The target is D,D-heptose 1,7-bisphosphate phosphatase from Bacteriovoracaceae, a bacterial enzyme that removes a phosphate from a heptose sugar used to build lipopolysaccharide. The sequence shown may be a single domain of it.

Target sequence: MHKALFLDRDGIVNIDKGYVYKWEDIIWIEEIFQMIKLANERGYKVIVLTNQSGIDRGMYTHEDVHTLHQKMHAFLAGKNLKVDDWFYCAEMDSELRKPRPGMLILARDKHDIDLTQSFMIGDKPSDVFETDGKFVGPSTLLVEGNYDLKDAHTKERVKVFKDHAKILEELKKVL

The site combines a greasy strip, formed by F87, L96, I105 and L106, with a strongly acidic rim that includes E91, D93, E95, D109 and D132. A few basic residues, R100, K110 and K134, sit among them, and H62 and H66 lie along a nearby helix.

The binder is an antibody Fv, with its heavy and light chains each numbered sequentially from their first residue.

Starting design, heavy chain then light chain: VH: QVQLVQSGAELKKPGSSVKVSCKASGYSSTSYSINWVKQAPGQGLEWIGRIYPYYDFAHYNQDFKDKATLTVDKSTNTAYMELSSLRSEDTAVYYCARYDRRRFGDWGQGTLVTVSS VL: DIQMTQSPSTLSASVGDRVTITCKASENVGKSLSWYQQKPGKAPKLLIYGASKLHTGVPSRFSGSGSGTDFTLTISSLQPDDFATYYCGQNKNLSSTFGQGTKVEVK

In silico complex, binder last:
């Protein structure tokens, strides 16, 4: 079994401008490069899990997201940074839509991941995956920002950090 | 309208393999999966597994992980289920079904696979 | 695996009867539960999803209720077209299992 670093896209990999789907609109969050590099060096799989309901709302297409992720992947590869997979959910009502665990389960089974030794990085309450006593998700590190995280503070295996630099400091300790 | 059309009935000998097709049309979503369901004569429904065409990733019921192989050909929008090392207990109707928006709303007509010596 | 147990296995009823079929899950499936109708030689047909949501084109005499582990399908006034086998199915966590079925037959 492998360990993974799971990443939300908007607000973690790139700055969240709302419904980002064009390559020219990507502004990287610089700390992500070091997070990916650390995960690569420590043998963690790096996997992006993103809700993209803009497709269901008719704002952009599946091809837009595929093209964007291909360009983001190539850009990171040019920096010798490996992202092992990219998952998205186009639908507002789907088992794949975070916080439902569908994308996480797909990634787990495709890449043979031990979720109990894995981490999820996010900035939204939806980045804390649903559990029910038998399903155990990854440890979740959340960055403060535009979303109310008050309820997340009380959950086991969830930590909230001031900024991305503080998350990187934590990752240096726990990866 | 989403429509799932399966390949025709198969008569097979024990120890052989069979590949059943499920051609899909009328899709508007990419988060769907194509699922396969077994119904042995006079029996209920048993889920075999699913495949997500855009990820080309398959999920299996553990009881079928060594029996079934799920694939997809995106150029023809066709899903396939291959059953290996056929035995008499593999005799069943096999359905494909599309799972989307939290439901199995679309089903193929079924494919009878008969395994007899 | 999440086991799904239906009751009863067979039910005799007359046109106009109120029919109730139950389904019990071996663990909490939330509202990730659907009901299907199947007639001999035909594919299953979706009736209810999300435990209680009526699928498009399904008559309003069909209703579903429940959450967690205990679920009910109700046919408020049985019609001739409703003699069939009914299955519940759970879809929690990208895994699917079906109940063993309930045959509704003419009394």
């Amino acid at each position: 079994m492998h360990k993974a670093l799971f990443l939300d896209r908007d607000g973690i990999v790139n700055i969240d401008k709302g419904y980002v789907y064009k390559w020219e609109d990507i502004i990287w969050i610089e700390e992500i490069f070091q997070m990916i590099k650390l995960a690569n060096e420590r043998g963690y799989k790096v996997i992006v899990l993103t809700n993209q309901s803009g497709i269901d709302r008719g704002m952009y297409t599946h091809e837009d997201v595929h093209t964007l992720h291909q360009k983001m992947h190539a850009f990171l590869a040019g920096k010798n940074l490996k992202v092992d997979d990219w998952f998205y959910c186009a639908e507002m009502d789907s088992e794949l839509r975070k916080p439902r665990p569908g994308m996480l389960i797909l990634a787990r089974d495709k890449h043979d991941i031990d979720l109990t030794q894995s981490f999820m990085i996010g900035d939204k309450p939806s980045d804390v995956f649903e559990t029910d006593g038998k399903f155990v998700g990854p440890s979740t590190l959340l960055v403060e920002g535009n979303y109310d995280l008050k309820d997340a503070h009380t959950k086991e295996r969830v930590k909230v950090f001031k900024d991305h630099a503080k998350i990187l400091e934590e990752l240096k300790k726990v990866l | 309208q989403v429509q799932l059309v399966q390949s025709g009935a198969e008569l097979k000998k024990p120890g052989s393999s069979v590949k059943v097709s499920c051609k899909a049309s009328g899709y508007s979503s990419t988060s769907y999966s194509i699922n396969w369901v077994k119904q042995a004569p006079g029996q209920g429904l048993e889920w075999i597994g699913r495949i997500y065409p855009y990820y080309d990733f398959a999920h299996y019921n553990q009881d079928f992980k060594d029996k079934a192989t799920l694939t997809v050909d995106k150029s023809t929008n066709t899903a396939y289920m291959e059953l290996s090392s056929l035995r008499s207990e593999d005799t069943a109707v096999y359905y494909c079904a599309r799972y989307d928006r939290r439901r199995f709303g679309d089903w193929g007509q079924g494919t009878l696979v008969t395994v007899s010596s | 695996d999440i086991q799904m147990t239906q009751s009863p296995s067979t039910l005799s009823a007359s046109v106009g009867d109120r029919v109730t079929i139950t389904c019990k899950a071996s663990e909490n499936v939330g509202k990730s539960l659907s009901w299907y109708q199947q007639k001999p030689g035909k594919a299953p047909k979706l009736l209810i999803y999300g435990a209680s949501k009526l699928h498009t084109g399904v008559p309003s005499r069909f209703s579903g209720s429940g959450s967690g582990t205990d679920f009910t399908l109700t046919i408020s006034s049985l019609q001739p077209d409703d003699f069939a086998t009914y299955y519940c199915g759970q879809n929690k966590n990208l895994s699917s299992t079906f109940g063993q079925g309930t045959k509704v037959e003419v009394k």

Every structure and outcome here is computed, a model's view of the interface and not a laboratory result; whether any of these designs really binds is unknown. Each variant is made from the running best, and replaces it only when predicted to be better. At the outset the running best is the starting design.

The first variant carries heavy Y to K at position 55 and light N to I at position 91. Predicted binding by this variant falls far short of that of the running best. In the running best, heavy Y55, in CDR-H2, lies against target F87 and L106, and its side chain hydrogen-bonds to the backbone of Y88. Light N91, in CDR-L3, only grazes E95. Neither new side chain is placed reliably, so the contacts can't divide the blame; a likely factor is the loss of an aromatic ring from a greasy surface.

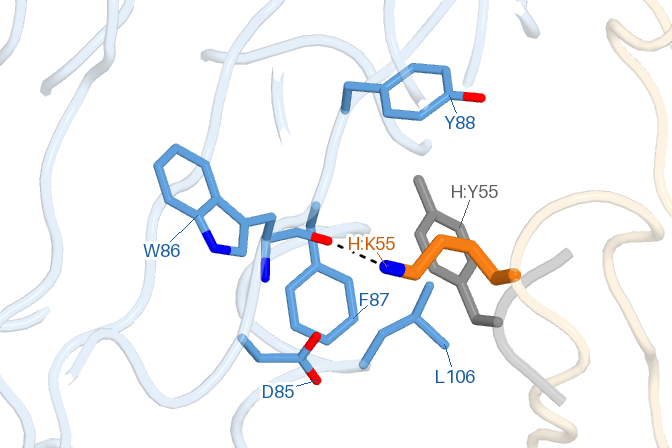
Heavy Y to K at position 55, with the old side chain in gray, the new one in orange and target residues, including F87, Y88 and L106, in blue. Here and below, any dashes link polar atoms that lie close in one sampled model; the text goes by what most predictions agree on, which may be fewer bonds.

The next variant pairs heavy S to R at position 29 with heavy Y to D at position 55. Predicted affinity of the binder for the target, with the running best as reference, decreases. In CDR-H1, S29 hydrogen-bonds to target E91; R29 forms a salt bridge there and adds a hydrogen bond to the backbone of D93. D55, however, keeps no lasting contact with the target, and light L94 loses its contact with L96. The gain at 29 evidently doesn't make up for the rest, perhaps because aspartate is too small and too polar to replace the tyrosine ring.

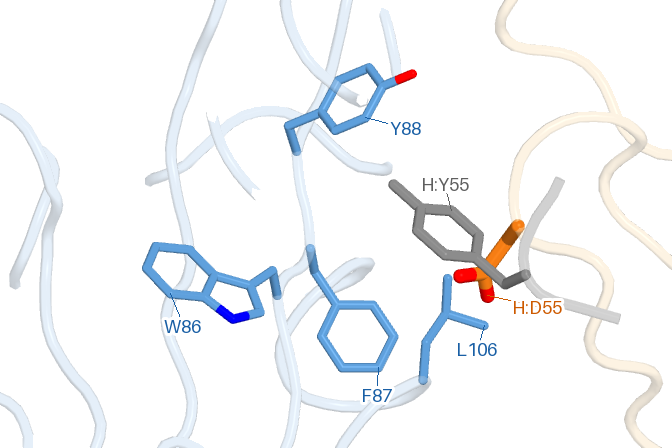
Heavy Y to D at position 55, drawn with target W86, F87, Y88 and L106.

Heavy S to D at position 31 now joins heavy Y to R at position 55. Assuming the binder acquires both substitutions, the complex is predicted to be about as stable as before, so the running best stays. S31, in CDR-H1, has only slight contact with E91, S94 and L96. D31 hydrogen-bonds to the backbone of A90 and rests against A90 and E91. R55 keeps the hydrogen bond to the backbone of Y88 but trades F87 and L106 for Y88 and L96. Arginine's length may let it preserve part of what tyrosine does.

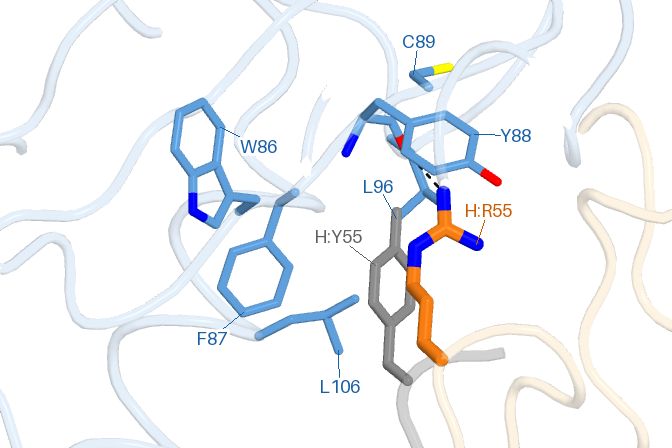
Heavy Y to R at position 55, drawn with target F87, Y88, L96 and L106 among others.

The same arginine returns in a variant with heavy Y to T at position 54 and heavy Y to R at position 55. Predicted binding by this variant trails that of the running best. Y54, in CDR-H2, lies against target H62, while the smaller T54 scarcely reaches it. R55 touches F87 but this time lacks the hydrogen bond to Y88. The smaller contact area at both positions is a reasonable explanation, though the two effects can't be separated.

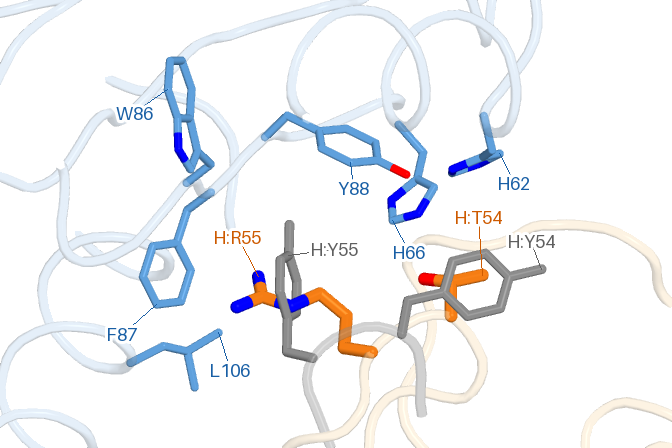
Heavy Y to T at position 54 and heavy Y to R at position 55, drawn with target H62, H66, F87 and L106 among others.

In CDR-L3, the light chain takes N to W at position 93 and L to N at position 94. Predicted affinity for the target, with the running best as reference, is maintained. N93 touches only I105, whereas W93 spreads over P101, I105, D132 and F135. L94 covers L96, G102, I105 and L106; N94 keeps only I105 and adds a hydrogen bond to the backbone of G102. The wide ring at 93 may offset the greasy contact given up at 94.

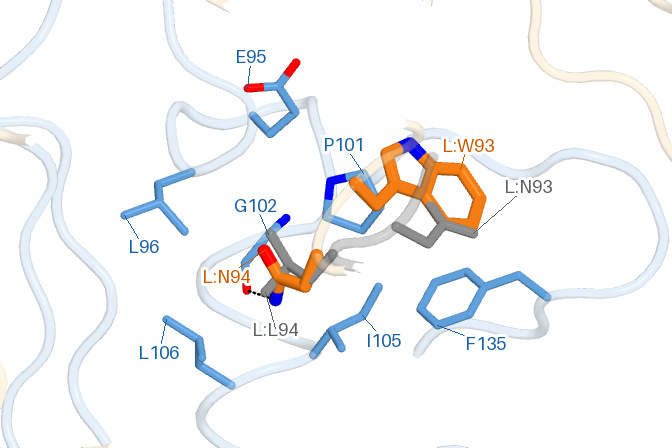
Light N to W at position 93 and light L to N at position 94, drawn with target P101, G102, I105 and F135 among others.

Light E to I at position 27 and light N to Y at position 93 come next. Assuming the binder acquires both, the complex is predicted to be more stable, and this variant becomes the running best. E27, in CDR-L1, forms a salt bridge with target K134; I27 merely rests against that lysine. Y93 covers P101, I105, D132 and F135, and also hydrogen-bonds to D132. A ring with a hydroxyl plausibly suits this partly greasy, partly acidic spot, but the pair was not split, so neither substitution can claim the gain.

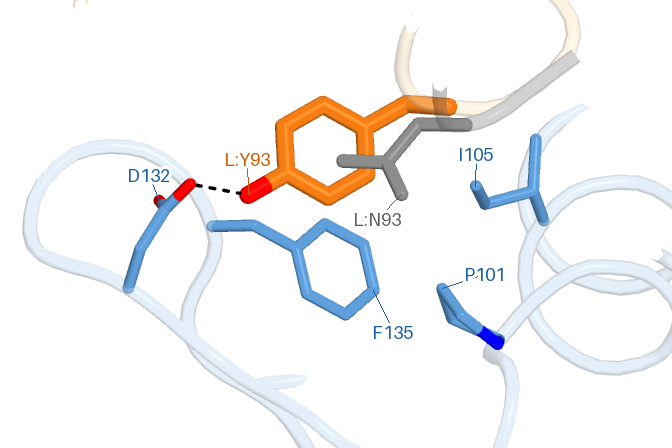
Light N to Y at position 93, drawn with target P101, I105, D132 and F135.

Heavy Y to Q at position 55 is now combined with light L to R at position 94. Predicted binding by this variant falls far below that of the running best. In the running best, Y55 touches H62, Y88, C89 and L96, and hydrogen-bonds to E91 and to the backbone of A90. L94 covers G102, I105 and L106. Neither replacement has a dependable modelled position, so the contacts don't say which matters more. Both swap a greasy or aromatic group for a polar one, which may be the common fault.

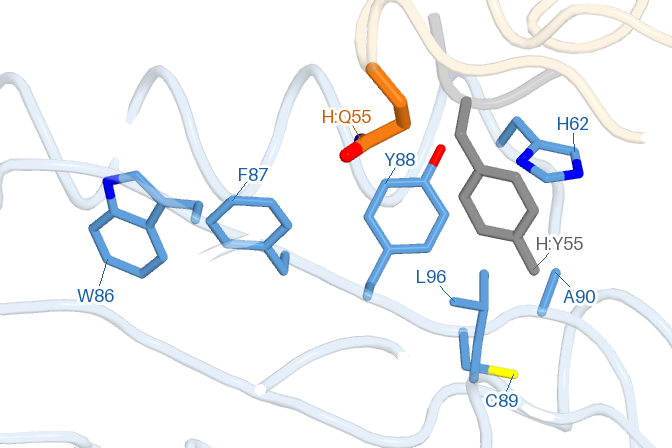
Heavy Y to Q at position 55, drawn with target H62, Y88, A90 and L96 among others.

The following variant has heavy H to Y at position 59 and light K to Q at position 92. Predicted affinity, with the running best as reference, decreases. H59, in CDR-H2, lies against L106 and D109 and hydrogen-bonds to D109; Y59 keeps all of this and adds I105. K92 has little contact with D132, while Q92 hydrogen-bonds to E130. Elsewhere, heavy R102 gains contact with D93, but heavy T30 loses its hydrogen bond to E91 and heavy F57 its contact with F87. The local contacts don't explain the drop.

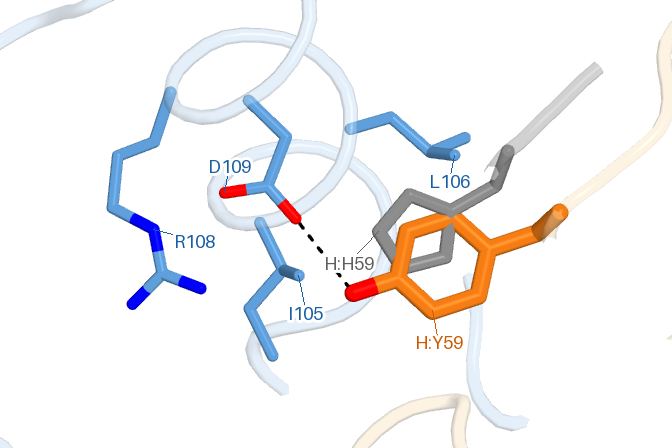
Heavy H to Y at position 59, drawn with target I105, L106, R108 and D109.

Heavy Y to Q at position 55 is tried again, now with light K to I at position 92. Assuming the binder acquires both, the complex is predicted to be far less stable. Q55 retains only L96 from the tyrosine's wide set of contacts, and I92 moves to T131. Light I27 loses K134, and light Y93 loses both F135 and its hydrogen bond to D132. Glutamine has no ring to cover this surface, a probable contributor, although the light-chain losses may matter too.

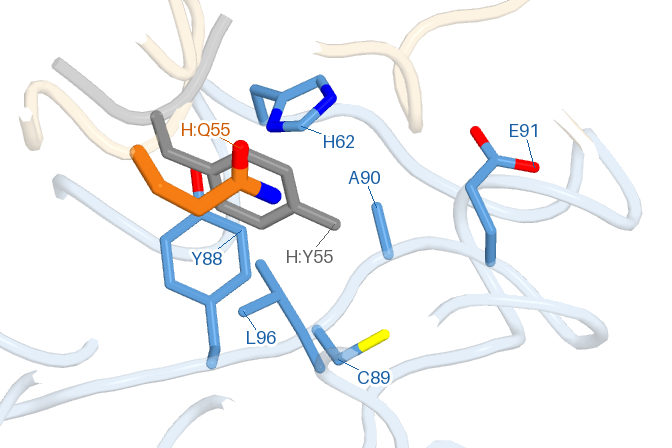
Heavy Y to Q at position 55, drawn with target H62, Y88, A90, E91 and L96 among others.

Two heavy-chain substitutions follow: S to F at position 31 and F to Y at position 57. Predicted binding by this variant surpasses that of the running best, and it takes over that role. S31 rests against E91; F31 instead meets H62 and E63. At 57, in CDR-H2, the ring moves from F87 and L106 to L106, D109 and K110. The whole binder shifts, so Y54 gives up H62 for Y88 and H66, hydrogen-bonding to the latter, while T30 loses its hydrogen bond to E91 and Y55 its contact with H62. The larger aromatic surface at 31 may help, but the shift and the second substitution prevent a firm assignment.

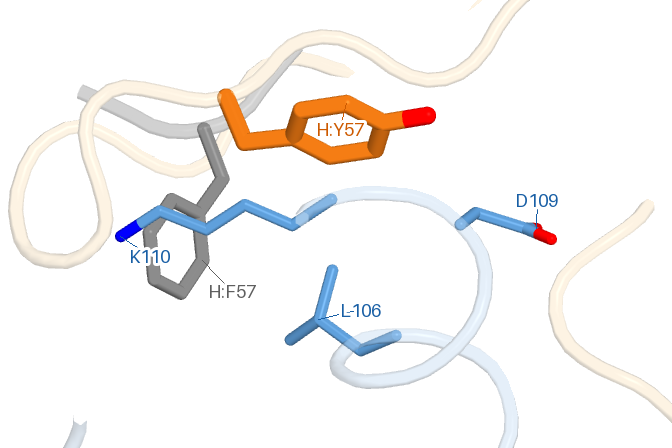
Heavy F to Y at position 57, with the old binder laid onto the new pose and target L106, D109 and K110 drawn.

Heavy Y to F at position 57 restores the original residue, alongside heavy D to K at position 100. Predicted affinity, with the running best as reference, increases, and both substitutions are carried forward. F57 touches the same L106, D109 and K110 as Y57. D100, in CDR-H3, sits near E91, where two negative charges repel; K100 makes only light contact with that glutamate. Heavy H59 also gains L106, and the backbone of heavy R101 hydrogen-bonds to E91. Relief of the repulsion is a sensible reading, though not an isolated one.

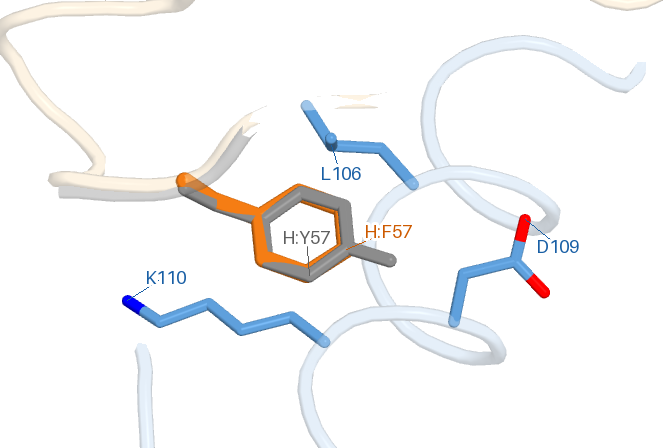
Heavy Y to F at position 57, drawn with target L106, D109 and K110.

Next, heavy Y to W at position 32 is paired with light L to Y at position 94. Assuming the binder acquires both, the complex is predicted to be less stable. Y32, in CDR-H1, only brushes H62 and E91, and W32 holds no lasting contact. Y94 keeps I105 but loses L96, G102 and L106. Heavy R101 also loses its contact with E91, heavy R102 its salt bridge with E95, and light I27 its contact with K134. Tyrosine's bulk may fit poorly where leucine sat.

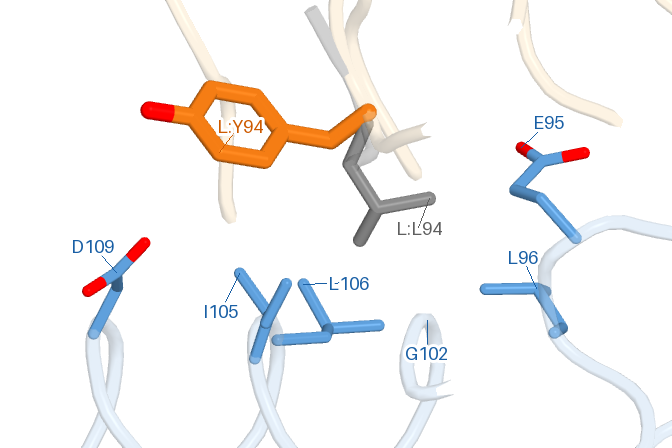
Light L to Y at position 94, drawn with target L96, G102, I105 and L106 among others.

Heavy H to N at position 59 is then combined with heavy Y to F at position 99. Predicted binding by this variant resembles that of the running best, which is retained. N59 loses the contacts with L106 and D109, including the hydrogen bond. F99, in CDR-H3, still lies against E95 but lacks tyrosine's hydrogen bond to it. Heavy R102 gains contact with R100. The listed losses would suggest a decline, so the contacts leave this result unexplained.

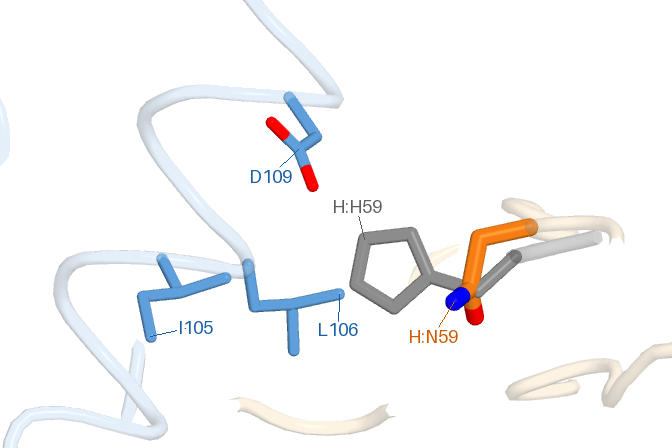
Heavy H to N at position 59, drawn with target I105, L106 and D109.

Finally, heavy F to G at position 31 accompanies heavy Y to F at position 52. Predicted affinity, with the running best as reference, decreases greatly. G31 has almost no contact with H62 and none with E63, while F52, in CDR-H2, still rests against L106 as Y52 does. Heavy H59 loses L106, and heavy R101 loses E91. Removing the whole side chain at 31 is a likely contributor, but the change at 52 isn't cleared.

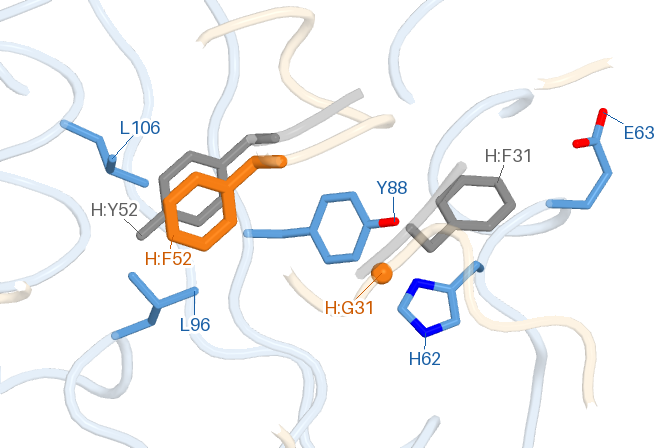
Heavy F to G at position 31 and heavy Y to F at position 52, drawn with target H62, E63, Y88 and L106 among others.

The overall best is therefore the variant that introduced K100 and restored F57. It differs from the starting design by heavy F31 and K100 and light I27 and Y93, and its predicted binding is far better than the start's.

Final design, heavy chain then light chain: VH: QVQLVQSGAELKKPGSSVKVSCKASGYSSTFYSINWVKQAPGQGLEWIGRIYPYYDFAHYNQDFKDKATLTVDKSTNTAYMELSSLRSEDTAVYYCARYKRRRFGDWGQGTLVTVSS VL: DIQMTQSPSTLSASVGDRVTITCKASINVGKSLSWYQQKPGKAPKLLIYGASKLHTGVPSRFSGSGSGTDFTLTISSLQPDDFATYYCGQNKYLSSTFGQGTKVEVK

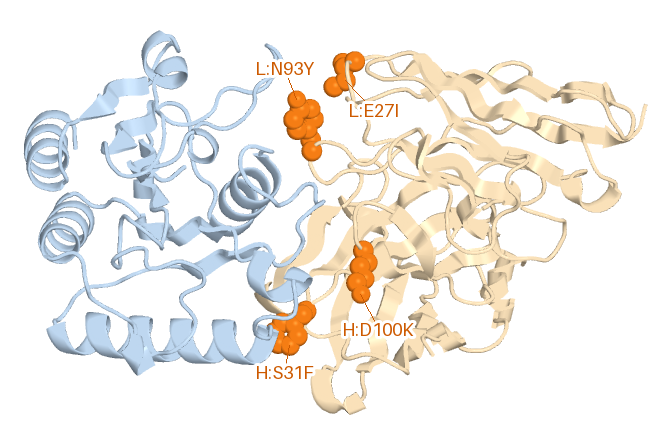
The whole final complex, with the target in pale blue, the binder in pale orange, and the side chains that differ from the start as orange spheres.

Taken together, the predictions favor a binder that lays aromatic and greasy side chains on the strip and keeps negative charge away from the acidic rim. Heavy 55 carries much of the interface and favors tyrosine: lysine, aspartate and glutamine appear only in losing variants, and arginine at best holds level, though always beside another substitution. Heavy 31 favors phenylalanine against H62 and E63, with glycine the one to avoid. Heavy 57 wants an aromatic ring, and phenylalanine or tyrosine makes much the same contacts.

On the light chain, position 93 favors tyrosine, which can both cover I105 and bond to D132. Leucine remains the safest choice at 94; arginine and tyrosine fall in losing pairs, while asparagine holds level beside W93. At 27, the salt bridge to K134 seems dispensable.

In CDR-H3, the best design places R101 in a salt bridge with D56 and R102 in salt bridges with D93 and E95. Neither arginine was varied, but their charge suits the acidic rim, where an aspartate at 100 is better avoided. Heavy 59 is less clear, since losing its contacts costs nothing in the one variant that does so.